# Nanobody substitutions against ribosomal protein bS16c

The target was bS16c, a protein of the small subunit of the chloroplast ribosome. The site lay in its C-terminal portion, across two helices, the loop joining them and the tail of the chain. All structures and binding effects described here were computed, and none was measured.

Target sequence: MVKLRLKRYGRKKQPSYRIVVMDSRNKRDGKAIEELGFYNPINNETRVDISKVLQRLAQGAQTTRTVQNILNKAQIIAKENN

Starting nanobody: EVQLVESGGGLVQPGGSLRLSCTASGMISSNNYMGWYRQAPGNQRELAATIYSYGFEIYADSVKGRFTISRDKNTVYLQMNSLKPEDTAVYYCHLLPRGSSGYYVNYWGQGTQVTVSS

Folding the sequences together gives this model.
């Protein structure tokens, strides 16, 4: 099973994150199978390949709660106002 | 339980058109994607088109401009125009409900064959 997670990019005072596909728990942590996009927490800029995100979810991938929140905020998996 | 009932496949010549439909029934959250994934022999199942509850549409690059997805609540339609042999596949209706804490459940139809050949 694979999971969509954040992976920290860079170590300086300018944090940025990649949204990545990771292996199941039987693989080493930190190895990314695929990069789906990035998230900049300073300005809340989010850029993802929506088709790839949906393709992975359709294949049974899950996300962390943090990634789910980012995708919701960027209206990729948006919630209705009603 | 959620059930997906789909129809509309068939055999058509290149350049022809087909219209697929799918209706979801059961307990379904309001915020979801419904759409179509397709699988040609020897390939993985891949996105063709999907539409969110607000009508936000997503298409694979290979079908943009030729396929049009539309939605009326729990029924989705895929209008497929200018069909090519490369579109030949089993088309599966798909429902992705809103996840909970990053956990998502996928629902699939039985699939309908679309064959495009001269």
């Amino acid at each position: 099973m694979v999971k969509l997670r954040l992976k920290r990019y860079g170590r300086k005072k300018q944090p940025s994150y990649r949204i990545v596909v990771m292996d199941s728990r039987n693989k080493r942590d930190g190895k990314a199978i695929e990069e789906l996009g990035f998230y900049n927490p300073i300005n809340n800029e989010t850029r993802v390949d929506i088709s790839k995100v949906l393709q992975r979810l359709a294949q049974g991938a899950q996300t962390t709660r943090t990634v789910q929140n980012i995708l919701n905020k960027a209206q990729i998996i948006a919630k209705e106002n009603n | 339980e959620v059930q997906l009932v789909e129809s509309g496949g068939g055999l058509v010549q290149p350049g022809g058109s087909l219209r697929l439909s799918c209706t979801a029934s059961g307990m379904i959250s309001s915020n979801n994607y419904m759409g179509w994934y397709r699988q040609a022999p020897g390939n993985q199942r891949e996105l063709a088109a999907t539409i969110y509850s607000y009508g936000f549409e997503i298409y694979a690059d290979s079908v943009k401009g030729r396929f049009t997805i539309s939605r009326d609540k729990n029924t989705v339609y895929l209008q497929m125009n200018s069909l090519k042999p490369e579109d030949t596949a089993v088309y599966y209706c798909h429902l992705l409900p809103r996840g909970s804490s990053g956990y998502y459940v996928n629902y699939w139809g039985q699939g309908t064959q679309v064959t495009v050949s001269s």

Both chains are numbered sequentially, without an antibody numbering scheme. In the starting model, the binder's framework and CDR2 lay along the target helix running from I50 to A58. CDR3 reached target L57, T63 and Q68, while CDR1 approached the tail. Every substitution was made in the binder, and each mutant was compared with the parent sequence, meaning the best design up to that point.

## S101->E

From what the model said, S101->E likely had no effect on binding, so the parent sequence was kept. In CDR3, the serine's backbone had hydrogen-bonded to target Q68, whereas the glutamate formed a salt bridge with target R65. Binder G99 and Y33 also lost hydrogen bonds, which may have offset the new charge pair.

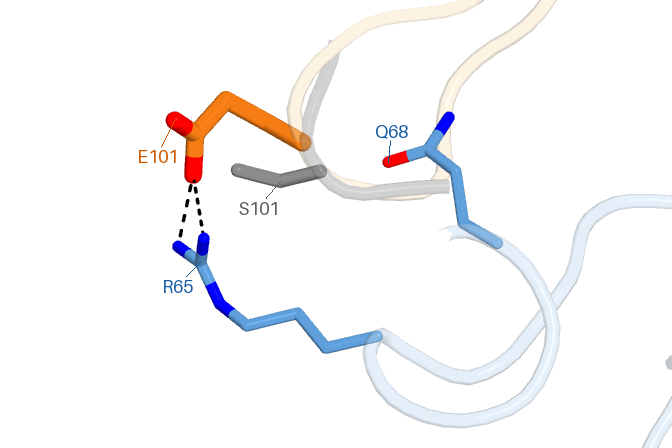
S101->E beside target R65 and Q68, with the old side chain gray, the new one orange and target residues blue. Each close-up shows one of several predicted models, with close polar atoms joined by dashes; some don't hold up in repeat predictions, and the text doesn't count them.

## Y52->E/Y54->D/S101->G

With Y52->E/Y54->D/S101->G, predicted affinity fell far below that of the parent sequence, and the mutant was dropped. In CDR2, Y52 had rested against target A78 and Y54 had grazed target N81. The mutant could not be placed reliably. Replacing two rings with acids near target E80 may have been unfavorable, although glycine could also have loosened CDR3.

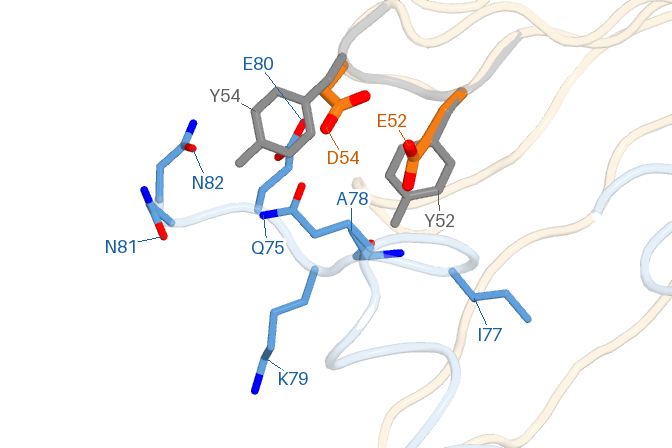
Y52->E and Y54->D overlaid on the parent's pose, near target Q75 and I77 through N82.

## Y33->D/G102->V

According to the prediction, Y33->D/G102->V bound far worse than the parent sequence, which was retained. Y33 in CDR1 had covered target L54 and hydrogen-bonded to the backbone of target I76. The backbone of G102 in CDR3 had bonded to target T63 and Q68. No dependable pose emerged. Aspartate is a poor partner for leucine and valine restricts the backbone, so either could have been responsible.

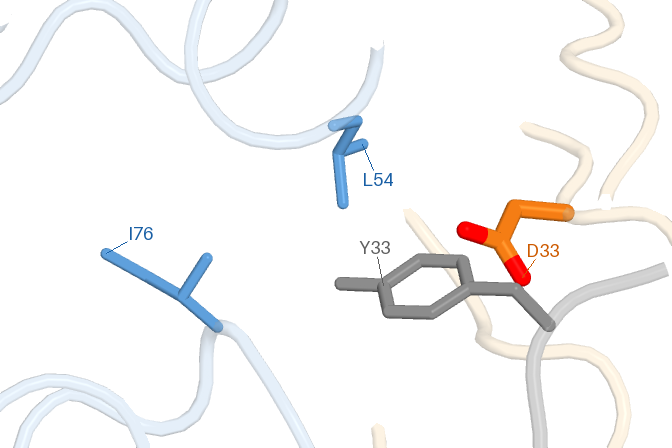
Y33->D beside target L54 and I76.

## Y52->L/S101->Y

For the Y52->L/S101->Y mutant, computed affinity held steady, and neither substitution was adopted. Leucine maintained the contact with target A78, suggesting that a ring was unnecessary there. Y101 kept the backbone hydrogen bond to target Q68 and leaned against target R65, so this position appeared to have room for a large side chain.

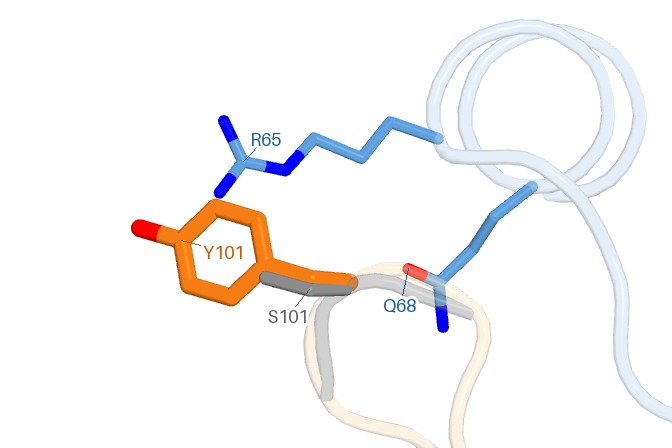
S101->Y beside target R65 and Q68.

## N31->S/Y33->R/Y54->W

N31->S/Y33->R/Y54->W was predicted to weaken binding greatly and was set aside. N31 in CDR1 had touched target K79, but the mutant gave no trustworthy pose for comparison. As in the Y33->D mutant, a charge had replaced the ring covering target L54. That suggested a need for a nonpolar surface at position 33, though neither mutant isolated it.

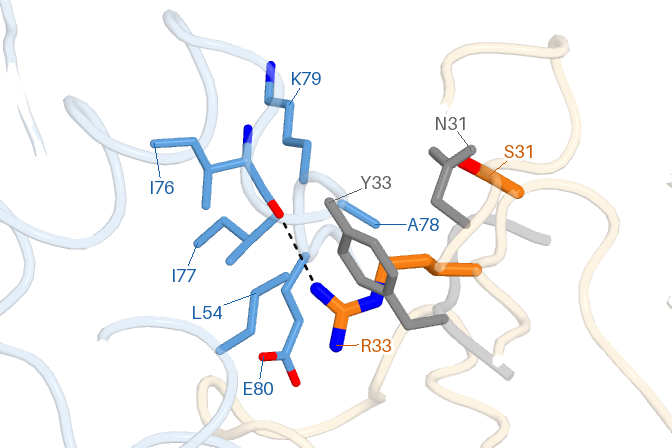
Y33->R and N31->S near target L54 and I76 through E80.

## S53->R/S101->E/V105->P

The model indicated that S53->R/S101->E/V105->P likely enhanced binding, and this mutant became the parent sequence. E101 again traded a backbone hydrogen bond to target Q68 for a salt bridge with target R65. Binder Y104 gained a hydrogen bond to the backbone of target A78 but lost contact with target T63.

Neither position 53 in CDR2 nor 105 in CDR3 touched the target consistently, before or after. Because S101->E alone had been neutral, one or both probably contributed indirectly, perhaps through proline stiffening the loop. The contacts did not settle this.

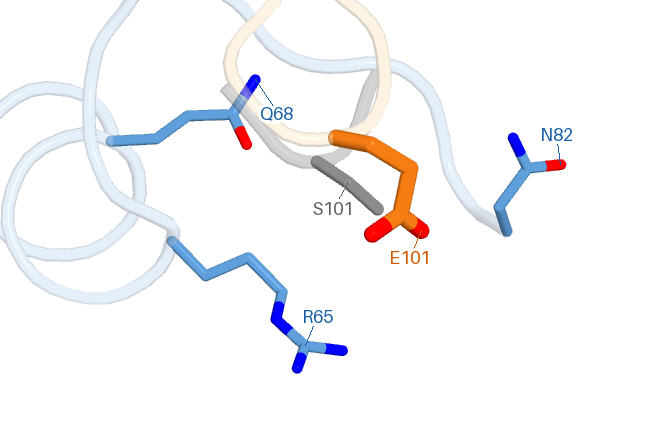
S101->E with target R65, Q68 and N82.

## R98->Y

R98->Y raised predicted affinity relative to the parent sequence and was carried forward. This CDR3 arginine had lain against target A78 and K79. Tyrosine kept both contacts and extended to target Q68, N72 and I77, bridging helix and tail. The broad ring probably fitted this surface better, and it removed a positive charge beside a lysine. Binder S30 and N31 gained hydrogen bonds to the tail, while G99 lost its own.

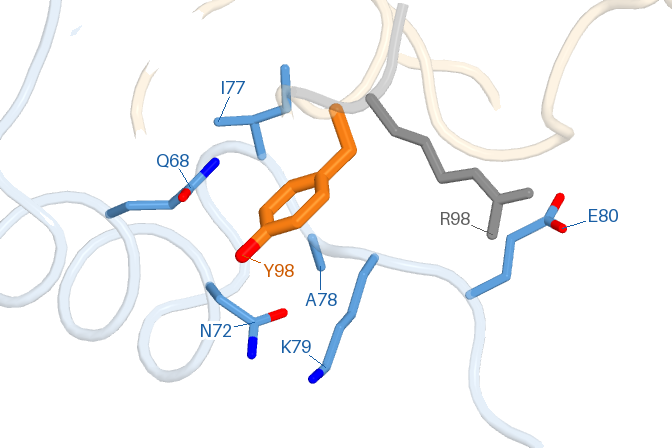
R98->Y among target Q68, N72 and I77 through E80.

## T50->S

According to the prediction, T50->S bound no differently from the parent sequence, so threonine stayed. Both residues at this CDR2 position only brushed target L54, and the missing methyl group apparently mattered little.

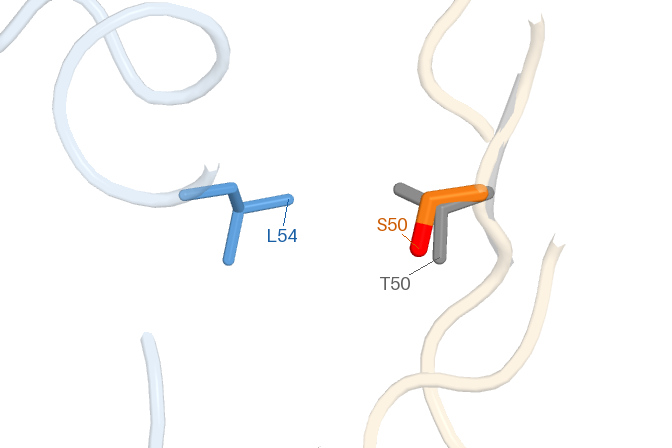
T50->S beside target L54.

## Y98->D/Y104->H

For Y98->D/Y104->H, modelled affinity declined sharply, and both tyrosines were kept. Aspartate held none of the contacts that Y98 had made across the helix and tail. Also in CDR3, Y104 had nestled among target L57, T63, Q68 and I77. Histidine retained L57 and T63, hydrogen-bonding to the latter, but lost Q68 and I77. Smaller, more polar residues probably left this patch poorly covered, though their individual costs were unknown.

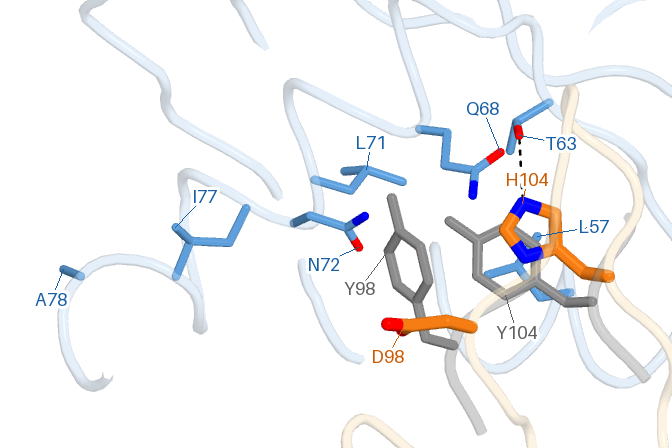
Y104->H and Y98->D among target L57, T63, Q68, L71, N72, I77 and A78.

## L96->V/E101->T/N106->V

The predicted consequence of L96->V/E101->T/N106->V, all in CDR3, was much weaker binding, and the parent sequence stood. L96 had contacted target L57 and I77, and E101 had paired with target R65. N106 had touched target A58 and hydrogen-bonded to the backbone of target L57. The mutant had no reliable pose, but valine has less reach than leucine and cannot make asparagine's side-chain hydrogen bond. Threonine also removed the charge at 101, leaving several possible causes.

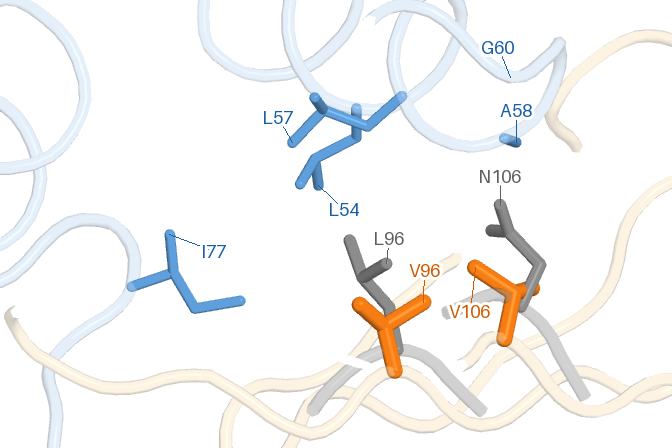
N106->V and L96->V overlaid on the parent's pose, near target L54, L57, A58, G60 and I77.

## Y52->K/P97->R

From what the model said, Y52->K/P97->R likely strengthened binding, and both substitutions entered the parent sequence. Y52 had contacted target I77 and hydrogen-bonded to the backbone of target A78, whereas lysine bonded to the backbone of target Q75. In CDR3, P97 had scarcely reached target I77, but arginine formed a salt bridge with target E80.

CDR1 also changed its hold, gaining hydrogen bonds from S29 to target N81 and from N32 to target E80 while losing some from S30 and N31. Positive side chains plausibly suited the tail's backbone carbonyls and glutamate, but neither substitution was tested alone.

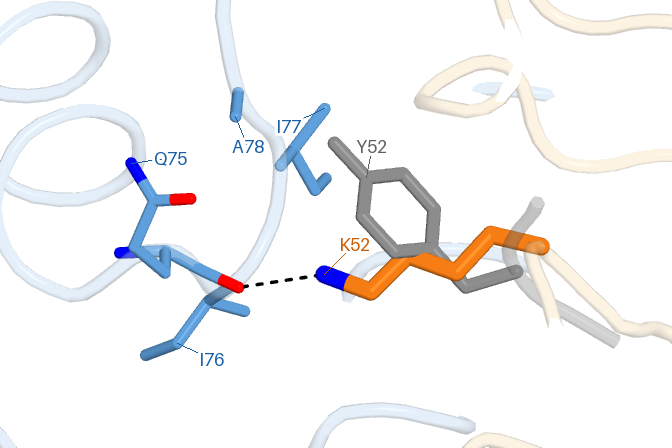
Y52->K beside target Q75, I76, I77 and A78.

## G102->S/Y104->Q

G102->S/Y104->Q lowered predicted affinity substantially and was not kept. S102 preserved the backbone pairing with target T63 but lost the hydrogen bond to target Q68. Q104 gave up target L57 and T63 and only skimmed Q68 and I77. Several CDR1 hydrogen bonds to the tail disappeared too. Losing the ring was a plausible cause, although serine may have shared the cost.

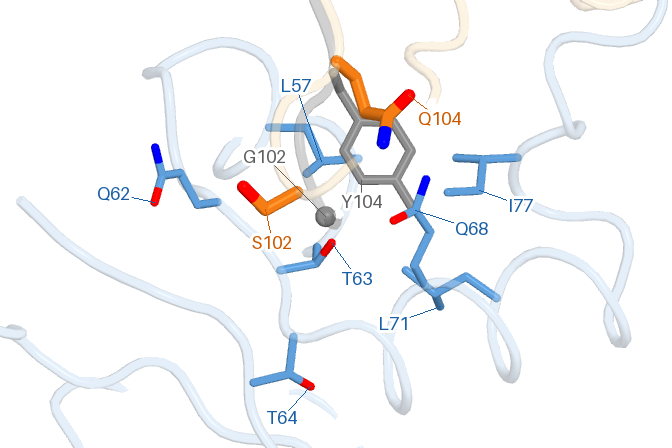
G102->S and Y104->Q among target L57, Q62, T63, T64, Q68, L71 and I77.

## G102->H

The G102->H mutant was predicted to bind worse than the parent sequence, so glycine remained. Histidine kept the backbone bonds to target T63 and Q68, added side-chain contacts with target T63, T64 and R65, and hydrogen-bonded to the R65 backbone. However, binder S29, N32 and Y98 each lost an interaction with the tail. A side chain here may have shifted the binder at the tail's expense, consistent with the valine and serine mutants.

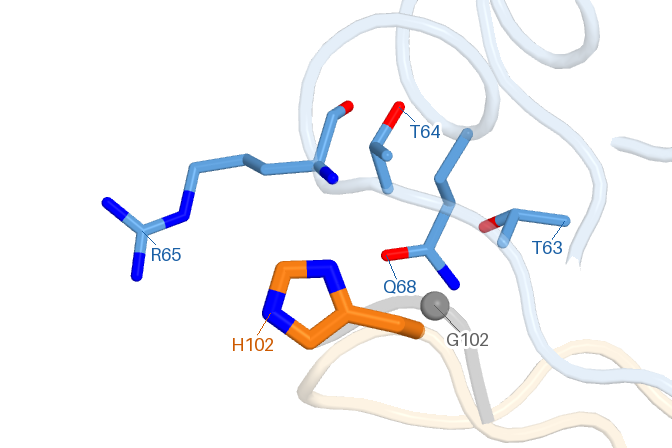
G102->H beside target T63, T64, R65 and Q68.

## I58->K/Y98->W

For I58->K/Y98->W, computed affinity declined, and the parent sequence was unchanged. Binder I58 in CDR2 had touched target I50 and S51, whereas lysine reached only I50. Tryptophan retained target Q68, A78 and K79 but lost N72, I77 and E80, and CDR1 lost tail contacts. The larger ring may have fitted less well, or the charge may have been unwelcome beside target I50.

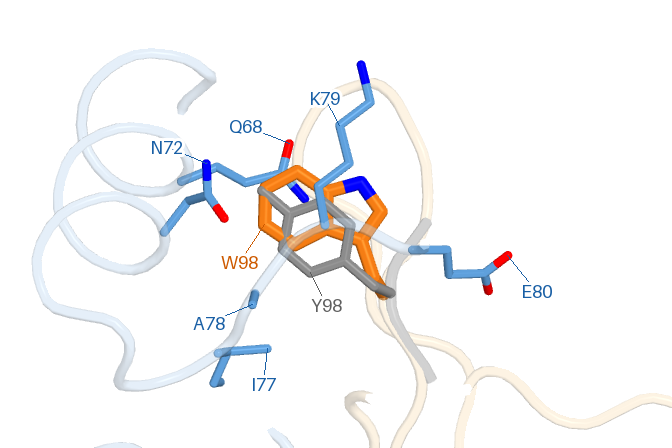
Y98->W among target Q68, N72 and I77 through E80.

## Y104->F

Predicted binding held with Y104->F, and tyrosine stayed in the parent sequence. Phenylalanine contacted the same target residues, L57, T63, Q68 and I77. The hydroxyl therefore appeared dispensable. Together with the histidine and glutamine mutants, this pointed to a largely hydrophobic ring as the useful feature.

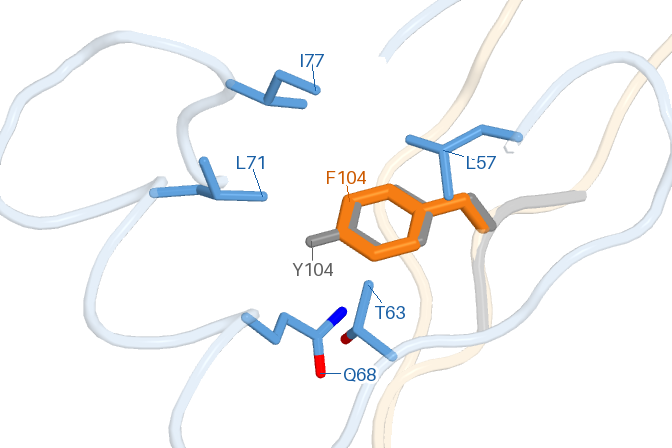
Y104->F among target L57, T63, Q68, L71 and I77.

## K52->D

The model suggested that K52->D likely diminished binding, so lysine was kept. Aspartate lost the hydrogen bond to the backbone of target Q75 and made no lasting contact, while binder S29 and N32 released the tail. Tyrosine and leucine had been accommodated here, so positive charge did not seem essential. An acid probably suited the nearby backbone carbonyls poorly, in keeping with the earlier Y52->E mutant.

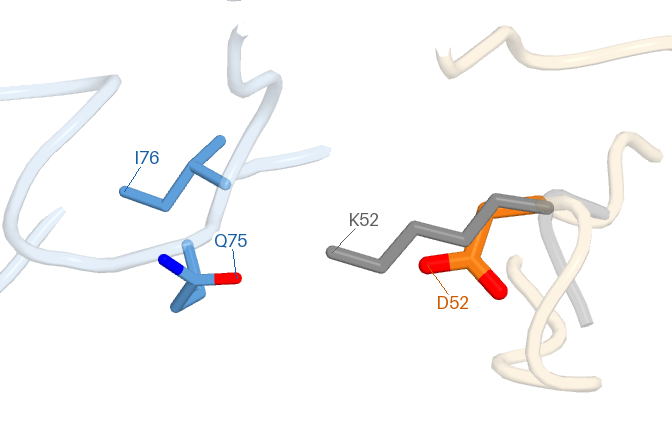
K52->D beside target Q75 and I76.

## The resulting design

The best design carried Y52->K/S53->R/P97->R/R98->Y/S101->E/V105->P. It was predicted to bind far better than the starting nanobody, with a confidently modelled interface.

Final sequence: EVQLVESGGGLVQPGGSLRLSCTASGMISSNNYMGWYRQAPGNQRELAATIKRYGFEIYADSVKGRFTISRDKNTVYLQMNSLKPEDTAVYYCHLLRYGSEGYYPNYWGQGTQVTVSS

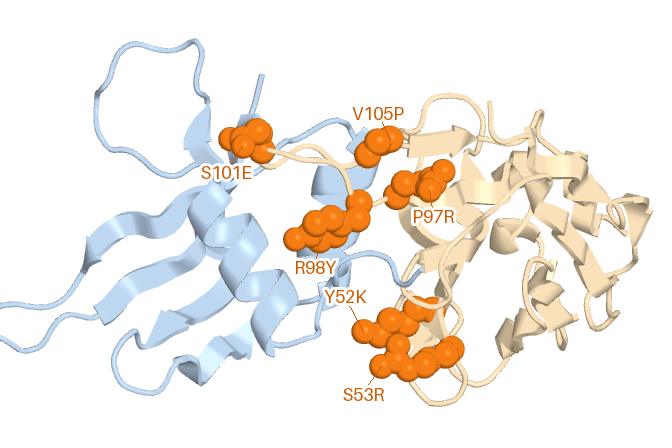
The final complex, with the target pale blue, the binder pale orange and side chains that differ from the start shown as orange spheres.

## What the target favored

The predictions favored two rings in CDR3: tyrosine at 98, spanning target Q68, N72 and the tail, and tyrosine or phenylalanine at 104, against target L57 and I77. Glycine was preferred at 102, where the backbone bonded to target T63 and Q68. Binder Y33, L96 and N106 held target L54, L57 and A58 and seemed worth preserving, although they were changed only in combinations. Framework Y37, L47 and W108 lined the same helix and were never varied.

Around this core, the favored design placed R97 against target E80, K52 by the backbone of target Q75, and E101 against target R65, though that last substitution brought no predicted gain alone. Positions 50 and 101 appeared tolerant.

The predictions argued against an acid at 52 or a side chain at 102 and, less directly, against charge at 33 or small polar residues at 98 and 104. Several mutants with weaker predicted binding lost CDR1's hold on target E80 and N81, so new local contacts were best weighed against what they cost at the tail.